# Reading an antibody interface with ParE

The starting design is an antibody Fv set against ParE, a plasmid stabilization system protein from Micrococcales.

Target: MTLRVGFHPDAVRELDDAIQWYDQGGQLRGARFRTDVNRVIDRLLEWPESAETIPDAPAGRVFRHAKVPHSHYRLVYYLTDEAVKIVAIAHERRMPLYWSGRD

Starting design: VH: QVQLQQPGAELVKPGASVKLSCKASGYNFALKDMNWVKQRPGQGLEWIGNILPVAEHIHYNEKFKNKATLTVDTSSSTAYMQLSSLTSDDSAVYYCANIEFDTAYWGQGTLVTVSA VL: DIVMTQAAPSVPVTPGESVSISCRSSKSLVSPKGKIFLYWFLQRPGQSPQLLIYRGSNRFSGVPDRFSGSGSGTAFTLRISRVEAEDVGVYYCLQDFEFPLTFGAGTKLELK

Modelled complex:
């Protein structure tokens, strides 16, 4: 069975913001970041439980995070029986668990 | 209410390319996969592939990976499919569709006619 | 690729009759948690497909209760009780258990 990919609306904004930030350093940098995000997504679709768990996350779910290479961001996600649910594109300097109210 | 708007018809010559559009409204375009489906006249449905607009994350049916290129423009809530090196076998109606866990919505389809 | 087989290309029907349309898959469409990855669509003449049934047995919003889906594993059935003239068209099953998504060849419901 192939899992699907879902984004929380706030994660969409964070992805757009990150791409825009990298584009300020050169047009290829935003495109490279998007490519790296897609590579991480593909890895998670193949090995959904491969990323480290995030301790102290709320709501009885297992949240995980995966580093986006060559960046200051991580994909924060949880799994359902049908999908990889991405709740944040989290900058490493954001407050821990700031996304914890996202479902 | 979800609406997927497609132009009604395209007439193209063999060997050329065509770029088909699908303008979405009534939902958050970035969050849902956009699927493309081919239907030759009087025949069944073939899935070409899909794209998740937020990440531009794409899956292609292997049969179409050298024929179709999927893109999106999130600012205009529009998905595109380019068909290359057109032949008469490419003459068909092409649908865009959201096909999700408990919902599905289809565009009206674009009739592509490839003729010399 | 998962092959979806609709053995009957057409089914003649008189309005008021009940009919069943079959779909078989080459692989189980049931997840480990028991969810069924099968849809039924109706394509009326000259129209785009419309969703009737999702997850094997759930009617989509606005679909009359004379339509019902059943089955599990590799064998699925769409039942139409008391067929009406507006039910004429081609019925397709679709699996979304794995990529590529694949449709059955369709079963045309025709008035006698």
């Amino acid at each position: 069975m192939t899992l699907r990919v879902g984004f929380h609306p706030d994660a969409v904004r964070e992805l757009d913001d990150a791409i825009q930030w990298y584009d300020q350093g050169g047009q290829l940098r935003g495109a490279r970041f998007r490519t790296d995000v897609n590579r991480v997504i593909d890895r998670l679709l193949e090995w959904p439980e491969s990323a480290e768990t995030i301790p102290d996350a709320p709501a009885g779910r297992v949240f995980r995070h995966a580093k986006v290479p060559h960046s200051h961001y991580r994909l924060v996600y949880y799994l359902t029986d049908e999908a990889v649910k991405i709740v944040a594109i989290a900058h490493e300097r954001r407050m821990p668990l700031y996304w914890s109210g996202r479902d | 209410q979800v609406q997927l708007q497609q132009p009604g018809a395209e007439l193209v010559k063999p060997g050329a390319s065509v770029k088909l559009s699908c303008k979405a409204s009534g939902y958050n375009f970035a969050l849902k996969d956009m699927n493309w489906v081919k239907q030759r006249p009087g025949q069944g449905l073939e899935w070409i592939g899909n794209i998740l607009p937020v990440a531009e994350h794409i899956h292609y049916n292997e049969k179409f990976k050298n024929k179709a290129t999927l893109t999106v423009d999130t600012s205009s809530s529009t998905a595109y499919m380019q068909l290359s090196s057109l032949t008469s076998d490419d003459s068909a109606v092409y649908y865009c569709a959201n096909i999700e866990f408990d919902t599905a919505y289809w565009g009206q389809g674009t009739l592509v006619t490839v003729s010399a | 690729d998962i092959v979806m087989t609709q053995a009957a290309p057409s089914v003649p029907v008189t309005p008021g009759e009940s009919v069943s349309i079959s779909c078989r898959s080459s692989k189980s469409l049931v997840s480990p948690k028991g969810k069924i990855f099968l849809y039924w669509f109706l394509q009326r003449p000259g129209q785009s497909p419309q969703l009737l049934i999702y997850r094997g047995s759930n009617r989509f919003s606005g679909v009359p209760d004379r339509f019902s889906g059943s089955g599990s594993g590799t064998a699925f059935t769409l039942r139409i009780s008391r067929v009406e003239a507006e039910d004429v068209g081609v019925y397709y099953c679709l699996q979304d258990f794995e990529f590529p998504l694949t449709f059955g060849a369709g079963t045309k419901l025709e008035l006698k």

Numbering is sequential along each chain. Binder residues are marked VH or VL, and unmarked residues are the target's.

VH Leu31, Leu52, Val54 and Ala55 cover a hydrophobic patch around Phe7, while VH Glu56 and His57 meet a neighboring helix. VH Phe101 lies against Arg4 and Glu82. VL holds the target's first residues and offers positive charges to Asp81 and Glu82.

Every structure and every gain, loss or tie described here is computed, not measured.

## Step 1: VH position 54

Q: Is predicted binding tighter, looser or the same with VH valine 54 to arginine?

A: Much looser. In CDR-H2, valine rests against Phe7 and Val12. Arginine yields no reliable model of the complex, probably because a long, charged side chain suits this greasy patch poorly.

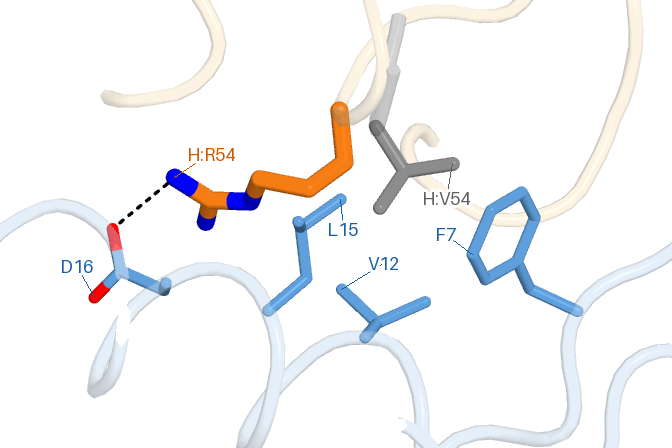
VH valine 54 to arginine near Phe7, Val12, Leu15 and Asp16, with the old side chain gray, the new one orange and target residues blue. Here and below, any dashes link polar atoms that lie close in one sampled model; the description keeps to bonds found in a majority of the models.

## Step 2: VL position 97

Q: Is modelled binding enhanced by VL phenylalanine 97 to leucine?

A: No, it is diminished. Both CDR-L3 residues touch Met1 and make a backbone hydrogen bond with Thr2, but VL Ser31 now loses Met1. A broad ring may seat the methionine better.

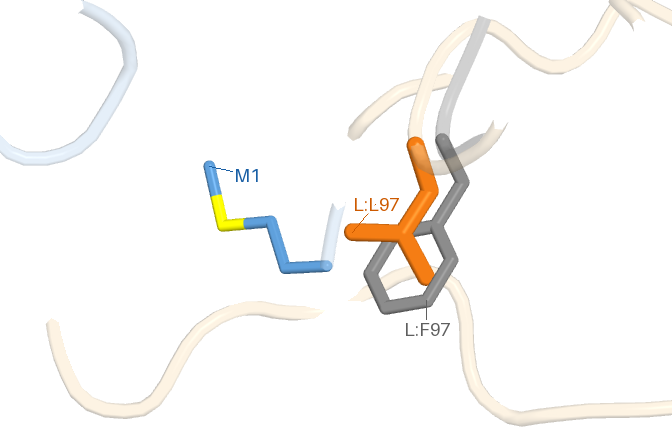
VL phenylalanine 97 to leucine beside Met1.

## Step 3: VL position 97

Q: Is VL phenylalanine 97 to glutamate a predicted upgrade over the running best?

A: No, it is a large downgrade, with no dependable placement on the target. A carboxylate is presumably a poor substitute for the ring against nonpolar Met1.

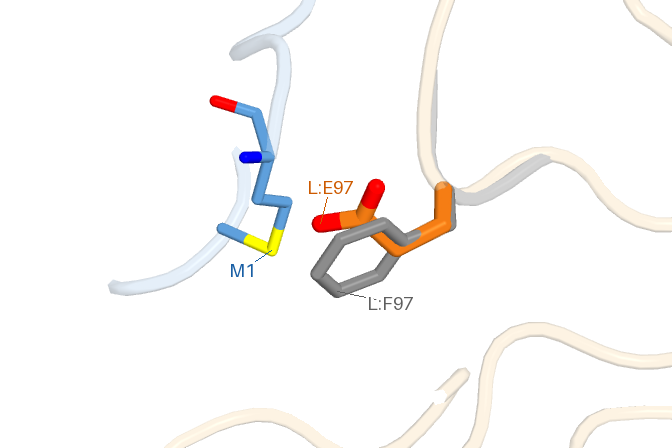
VL phenylalanine 97 to glutamate beside Met1, with the variant laid onto the earlier design's pose.

## Step 4: VL position 96

Q: Is the VL aspartate 96 to tyrosine variant predicted to bind more strongly?

A: No, more weakly. This CDR-L3 aspartate only grazes Arg4, whereas tyrosine lies against it, and VL Phe99 gains a backbone hydrogen bond to Thr2. Losing a negative charge near the arginine may outweigh those gains.

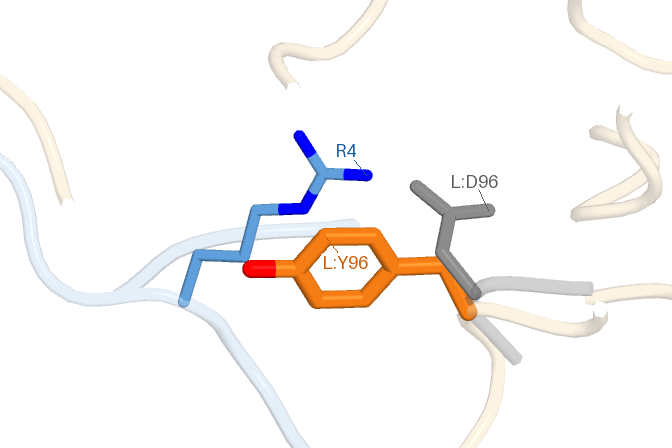
VL aspartate 96 to tyrosine beside Arg4.

## Step 5: VH position 54

Q: Is VH valine 54 to glutamate bad news for predicted binding?

A: Yes, it suffers badly. Valine's contacts with Phe7 and Val12 give way to an uncertain docking. Both charges have now fared poorly here, which suggests a need for a nonpolar side chain.

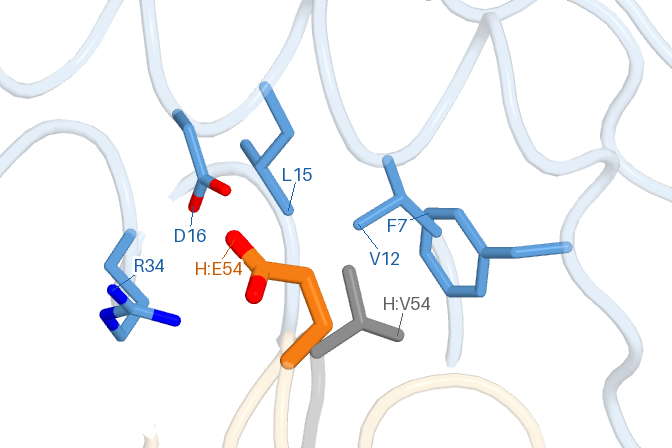
VH valine 54 to glutamate near Phe7, Val12, Leu15, Asp16 and Arg34.

## Step 6: VL position 33

Q: In predicted binding, is VL lysine 33 to tyrosine an improvement or a regression?

A: A large regression. Tyrosine still touches Asp81 from CDR-L1, but VL Lys35 loses its packing against Glu82 and VH Leu31 loses Val12. Removing a positive charge beside the acidic loop may unsettle the wider fit.

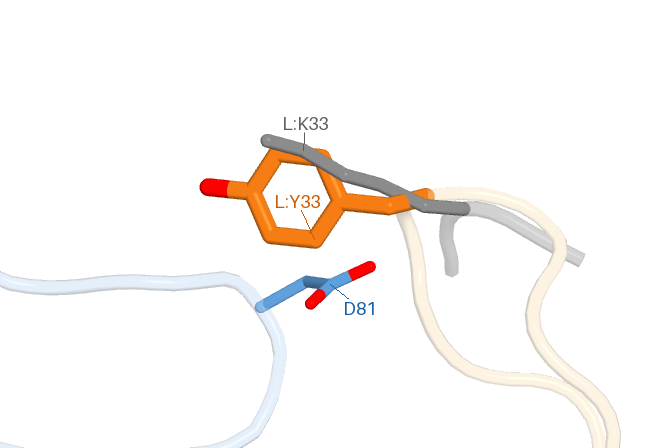
VL lysine 33 to tyrosine beside Asp81.

## Step 7: VL position 97

Q: What is the computed verdict on VL phenylalanine 97 to proline: tighter, looser or the same?

A: Much looser, and the complex cannot be modelled reliably. Proline removes the aromatic face against Met1 and constrains the backbone that bonds to Thr2. Either could be responsible.

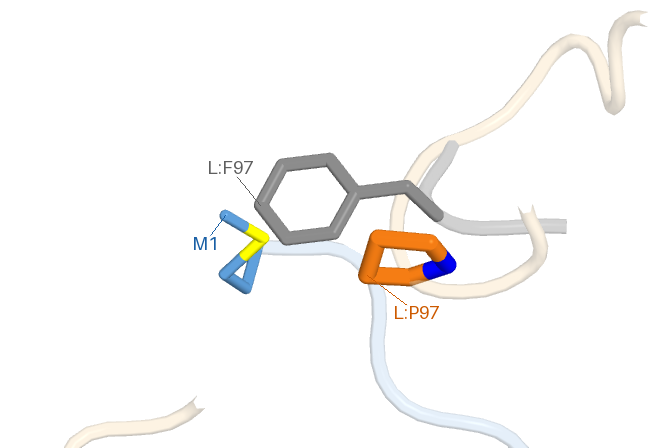
VL phenylalanine 97 to proline beside Met1.

## Step 8: VL position 55

Q: Does VL arginine 55 to aspartate enhance predicted binding?

A: No, it is greatly diminished. The CDR-L2 arginine forms a salt bridge with Glu82, while the variant has no trustworthy bound structure. Reversing the charge likely turns attraction into repulsion.

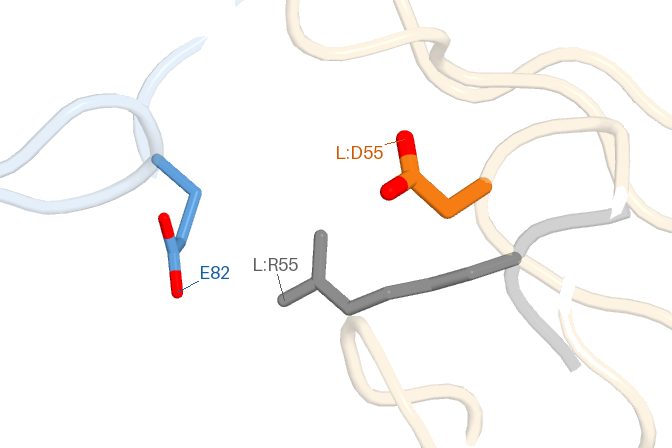
VL arginine 55 to aspartate beside Glu82.

## Step 9: VL position 31

Q: Is VL serine 31 to threonine an upgrade in predicted binding?

A: Yes, it is an upgrade, and it joins the running best. Both CDR-L1 residues touch Met1, and VL Phe99 gains a backbone hydrogen bond to Thr2. Threonine keeps the hydroxyl and adds a methyl group, which may steady the target's N-terminus.

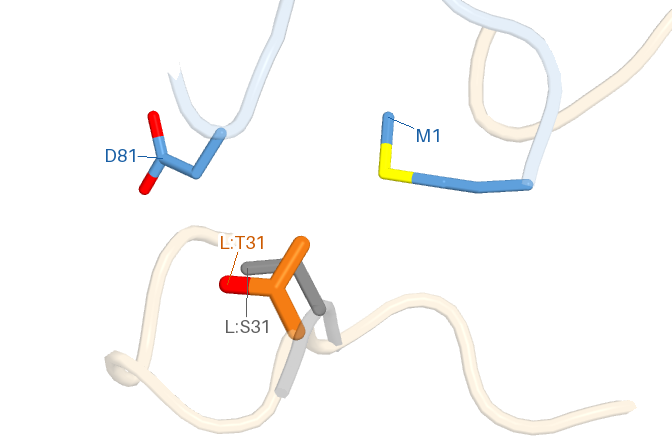
VL serine 31 to threonine near Met1 and Asp81.

## Step 10: VH position 101

Q: Is the VH phenylalanine 101 to tyrosine variant expected to bind more strongly?

A: No, far more weakly. The CDR-H3 ring keeps Glu82 but loses Arg4. VL Lys33 gains a salt bridge with Asp81, yet Glu82 loses its bridge to VL Arg55 and its packing with VL Lys35. The added hydroxyl may disturb this charged cluster.

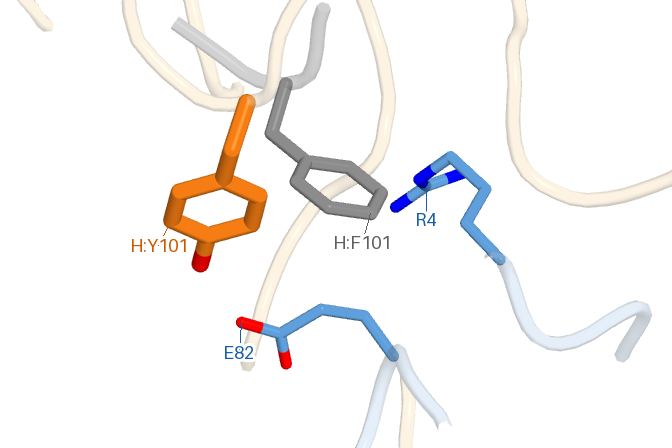
VH phenylalanine 101 to tyrosine near Arg4 and Glu82.

## Step 11: VH position 31

Q: Is VH leucine 31 to phenylalanine bad news for modelled binding?

A: Yes, it suffers greatly. From CDR-H1, leucine reaches Phe7, Pro9 and Val12, but phenylalanine misses Phe7. Both are hydrophobic, so shape is the likely difference.

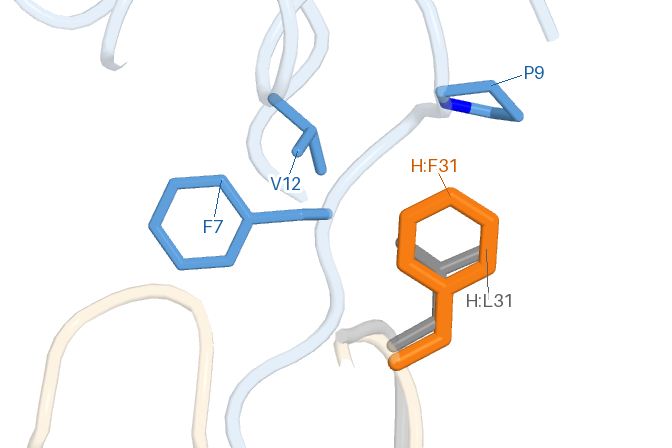
VH leucine 31 to phenylalanine near Phe7, Pro9 and Val12.

## Step 12: VH position 54

Q: Is VH valine 54 to leucine a predicted improvement or regression from the running best?

A: A large regression. Valine touches Phe7 and Val12, and its backbone now hydrogen-bonds to Arg34. Leucine leaves the binding arrangement uncertain, so being nonpolar is apparently not enough. Every replacement tried is longer than valine, which suggests limited room.

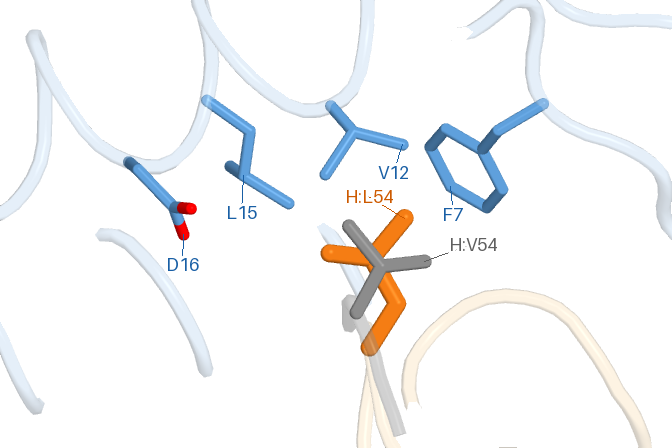
VH valine 54 to leucine near Phe7, Val12, Leu15 and Asp16.

## Step 13: VL position 101

Q: Does VL leucine 101 to tyrosine make predicted binding tighter, looser or the same?

A: Tighter, and the change is carried forward. This CDR-L3 leucine hardly reaches Arg4, whereas tyrosine hydrogen-bonds to it. Extra reach and a polar tip plausibly suit the arginine.

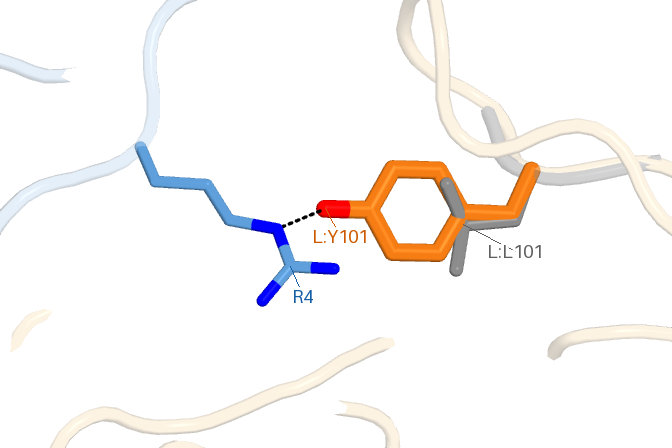
VL leucine 101 to tyrosine beside Arg4.

## Step 14: VL position 97

Q: Is computed binding enhanced by VL phenylalanine 97 to tyrosine?

A: No, it is essentially unaltered, so phenylalanine stays. The Met1 contact and the backbone bond with Thr2 both persist. Only this aromatic replacement holds level, suggesting that the ring is what matters.

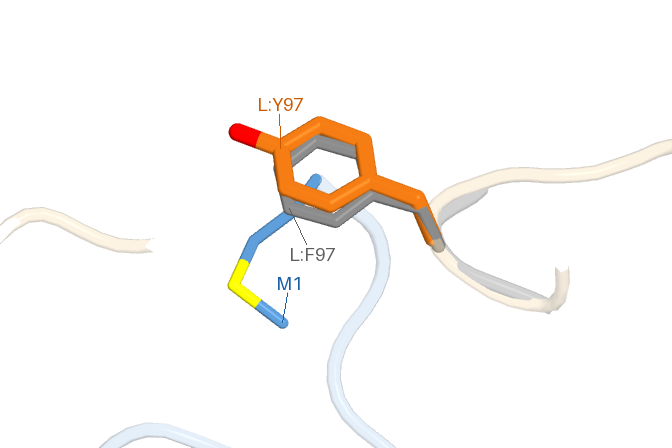
VL phenylalanine 97 to tyrosine beside Met1.

## Step 15: VH position 101

Q: With VL Tyr101 now present, is VH phenylalanine 101 to tyrosine a predicted upgrade?

A: No, it is again a large downgrade. This time the ring keeps both Arg4 and Glu82 and adds a hydrogen bond to the Glu82 backbone. The contacts do not explain the loss, though the hydroxyl is common to both attempts.

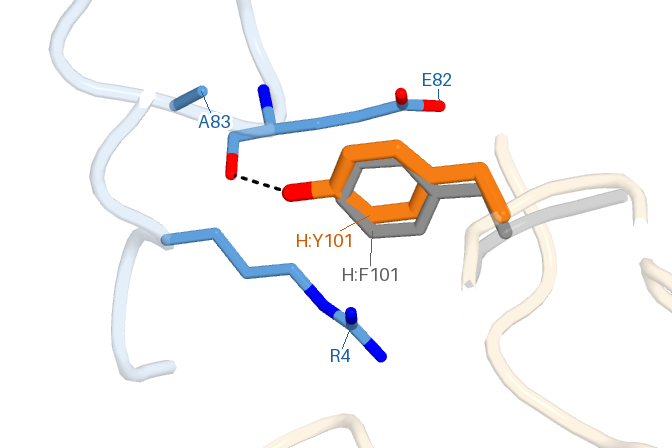
VH phenylalanine 101 to tyrosine near Arg4, Glu82 and Ala83.

## Step 16: VL position 99

Q: Is the VL phenylalanine 99 to leucine variant predicted to bind more strongly?

A: Yes, more strongly, and the change is kept. Both CDR-L3 residues lie against Thr2 and hydrogen-bond to it through their backbone. The unchanged contacts leave the gain unexplained, although a smaller side chain may fit more easily.

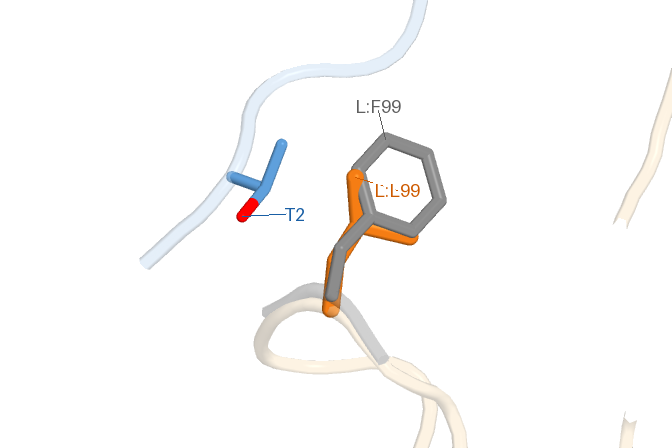
VL phenylalanine 99 to leucine beside Thr2.

## The resulting design

The best design overall carries VL serine 31 to threonine, VL leucine 101 to tyrosine and VL phenylalanine 99 to leucine. It is predicted to bind far better than the start, with a confidently modelled interface.

Final design: VH: QVQLQQPGAELVKPGASVKLSCKASGYNFALKDMNWVKQRPGQGLEWIGNILPVAEHIHYNEKFKNKATLTVDTSSSTAYMQLSSLTSDDSAVYYCANIEFDTAYWGQGTLVTVSA VL: DIVMTQAAPSVPVTPGESVSISCRSSKSLVTPKGKIFLYWFLQRPGQSPQLLIYRGSNRFSGVPDRFSGSGSGTAFTLRISRVEAEDVGVYYCLQDFELPYTFGAGTKLELK

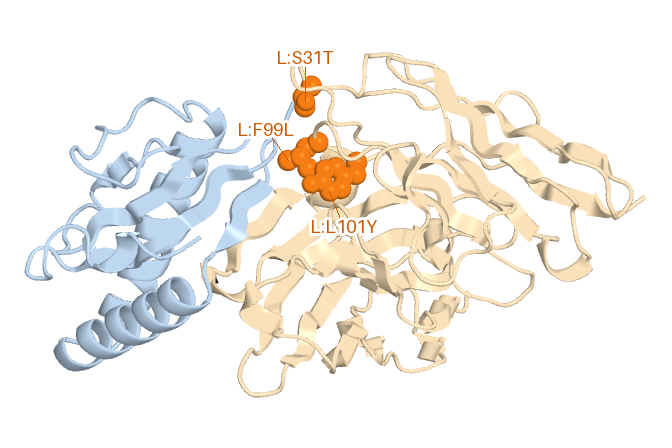
The whole final complex, with the target pale blue, the binder pale orange and side chains that differ from the start as orange spheres.

In this model VL Thr31 also hydrogen-bonds to Asp81. Arg4 forms a salt bridge with VL Asp96 and hydrogen bonds with VL Tyr39 and the VH Ile99 backbone. The bond from VL Tyr101 no longer appears, so that residue's benefit may be partly indirect.

## What ParE wants from a binder

At the Phe7, Pro9 and Val12 patch, the predictions favor closely fitted aliphatic side chains: leucine at VH 31 and compact valine at VH 54. VH Glu56 and His57 supply polar contacts to Arg34 and Asp42, though neither is varied here.

Around Met1 and Thr2, they favor an aromatic ring at VL 97, threonine at VL 31 and leucine at VL 99. Near Arg4 they favor aspartate at VL 96, tyrosine at VL 101 and phenylalanine at VH 101. Asp81 and Glu82 are best met by the positive charges of VL Lys33, Lys35 and Arg55.

The predictions argue against extra bulk or charge at the hydrophobic patch, non-aromatic residues at VL 97, a hydroxyl on the VH 101 ring, and removing or reversing the charges that face the acidic loop.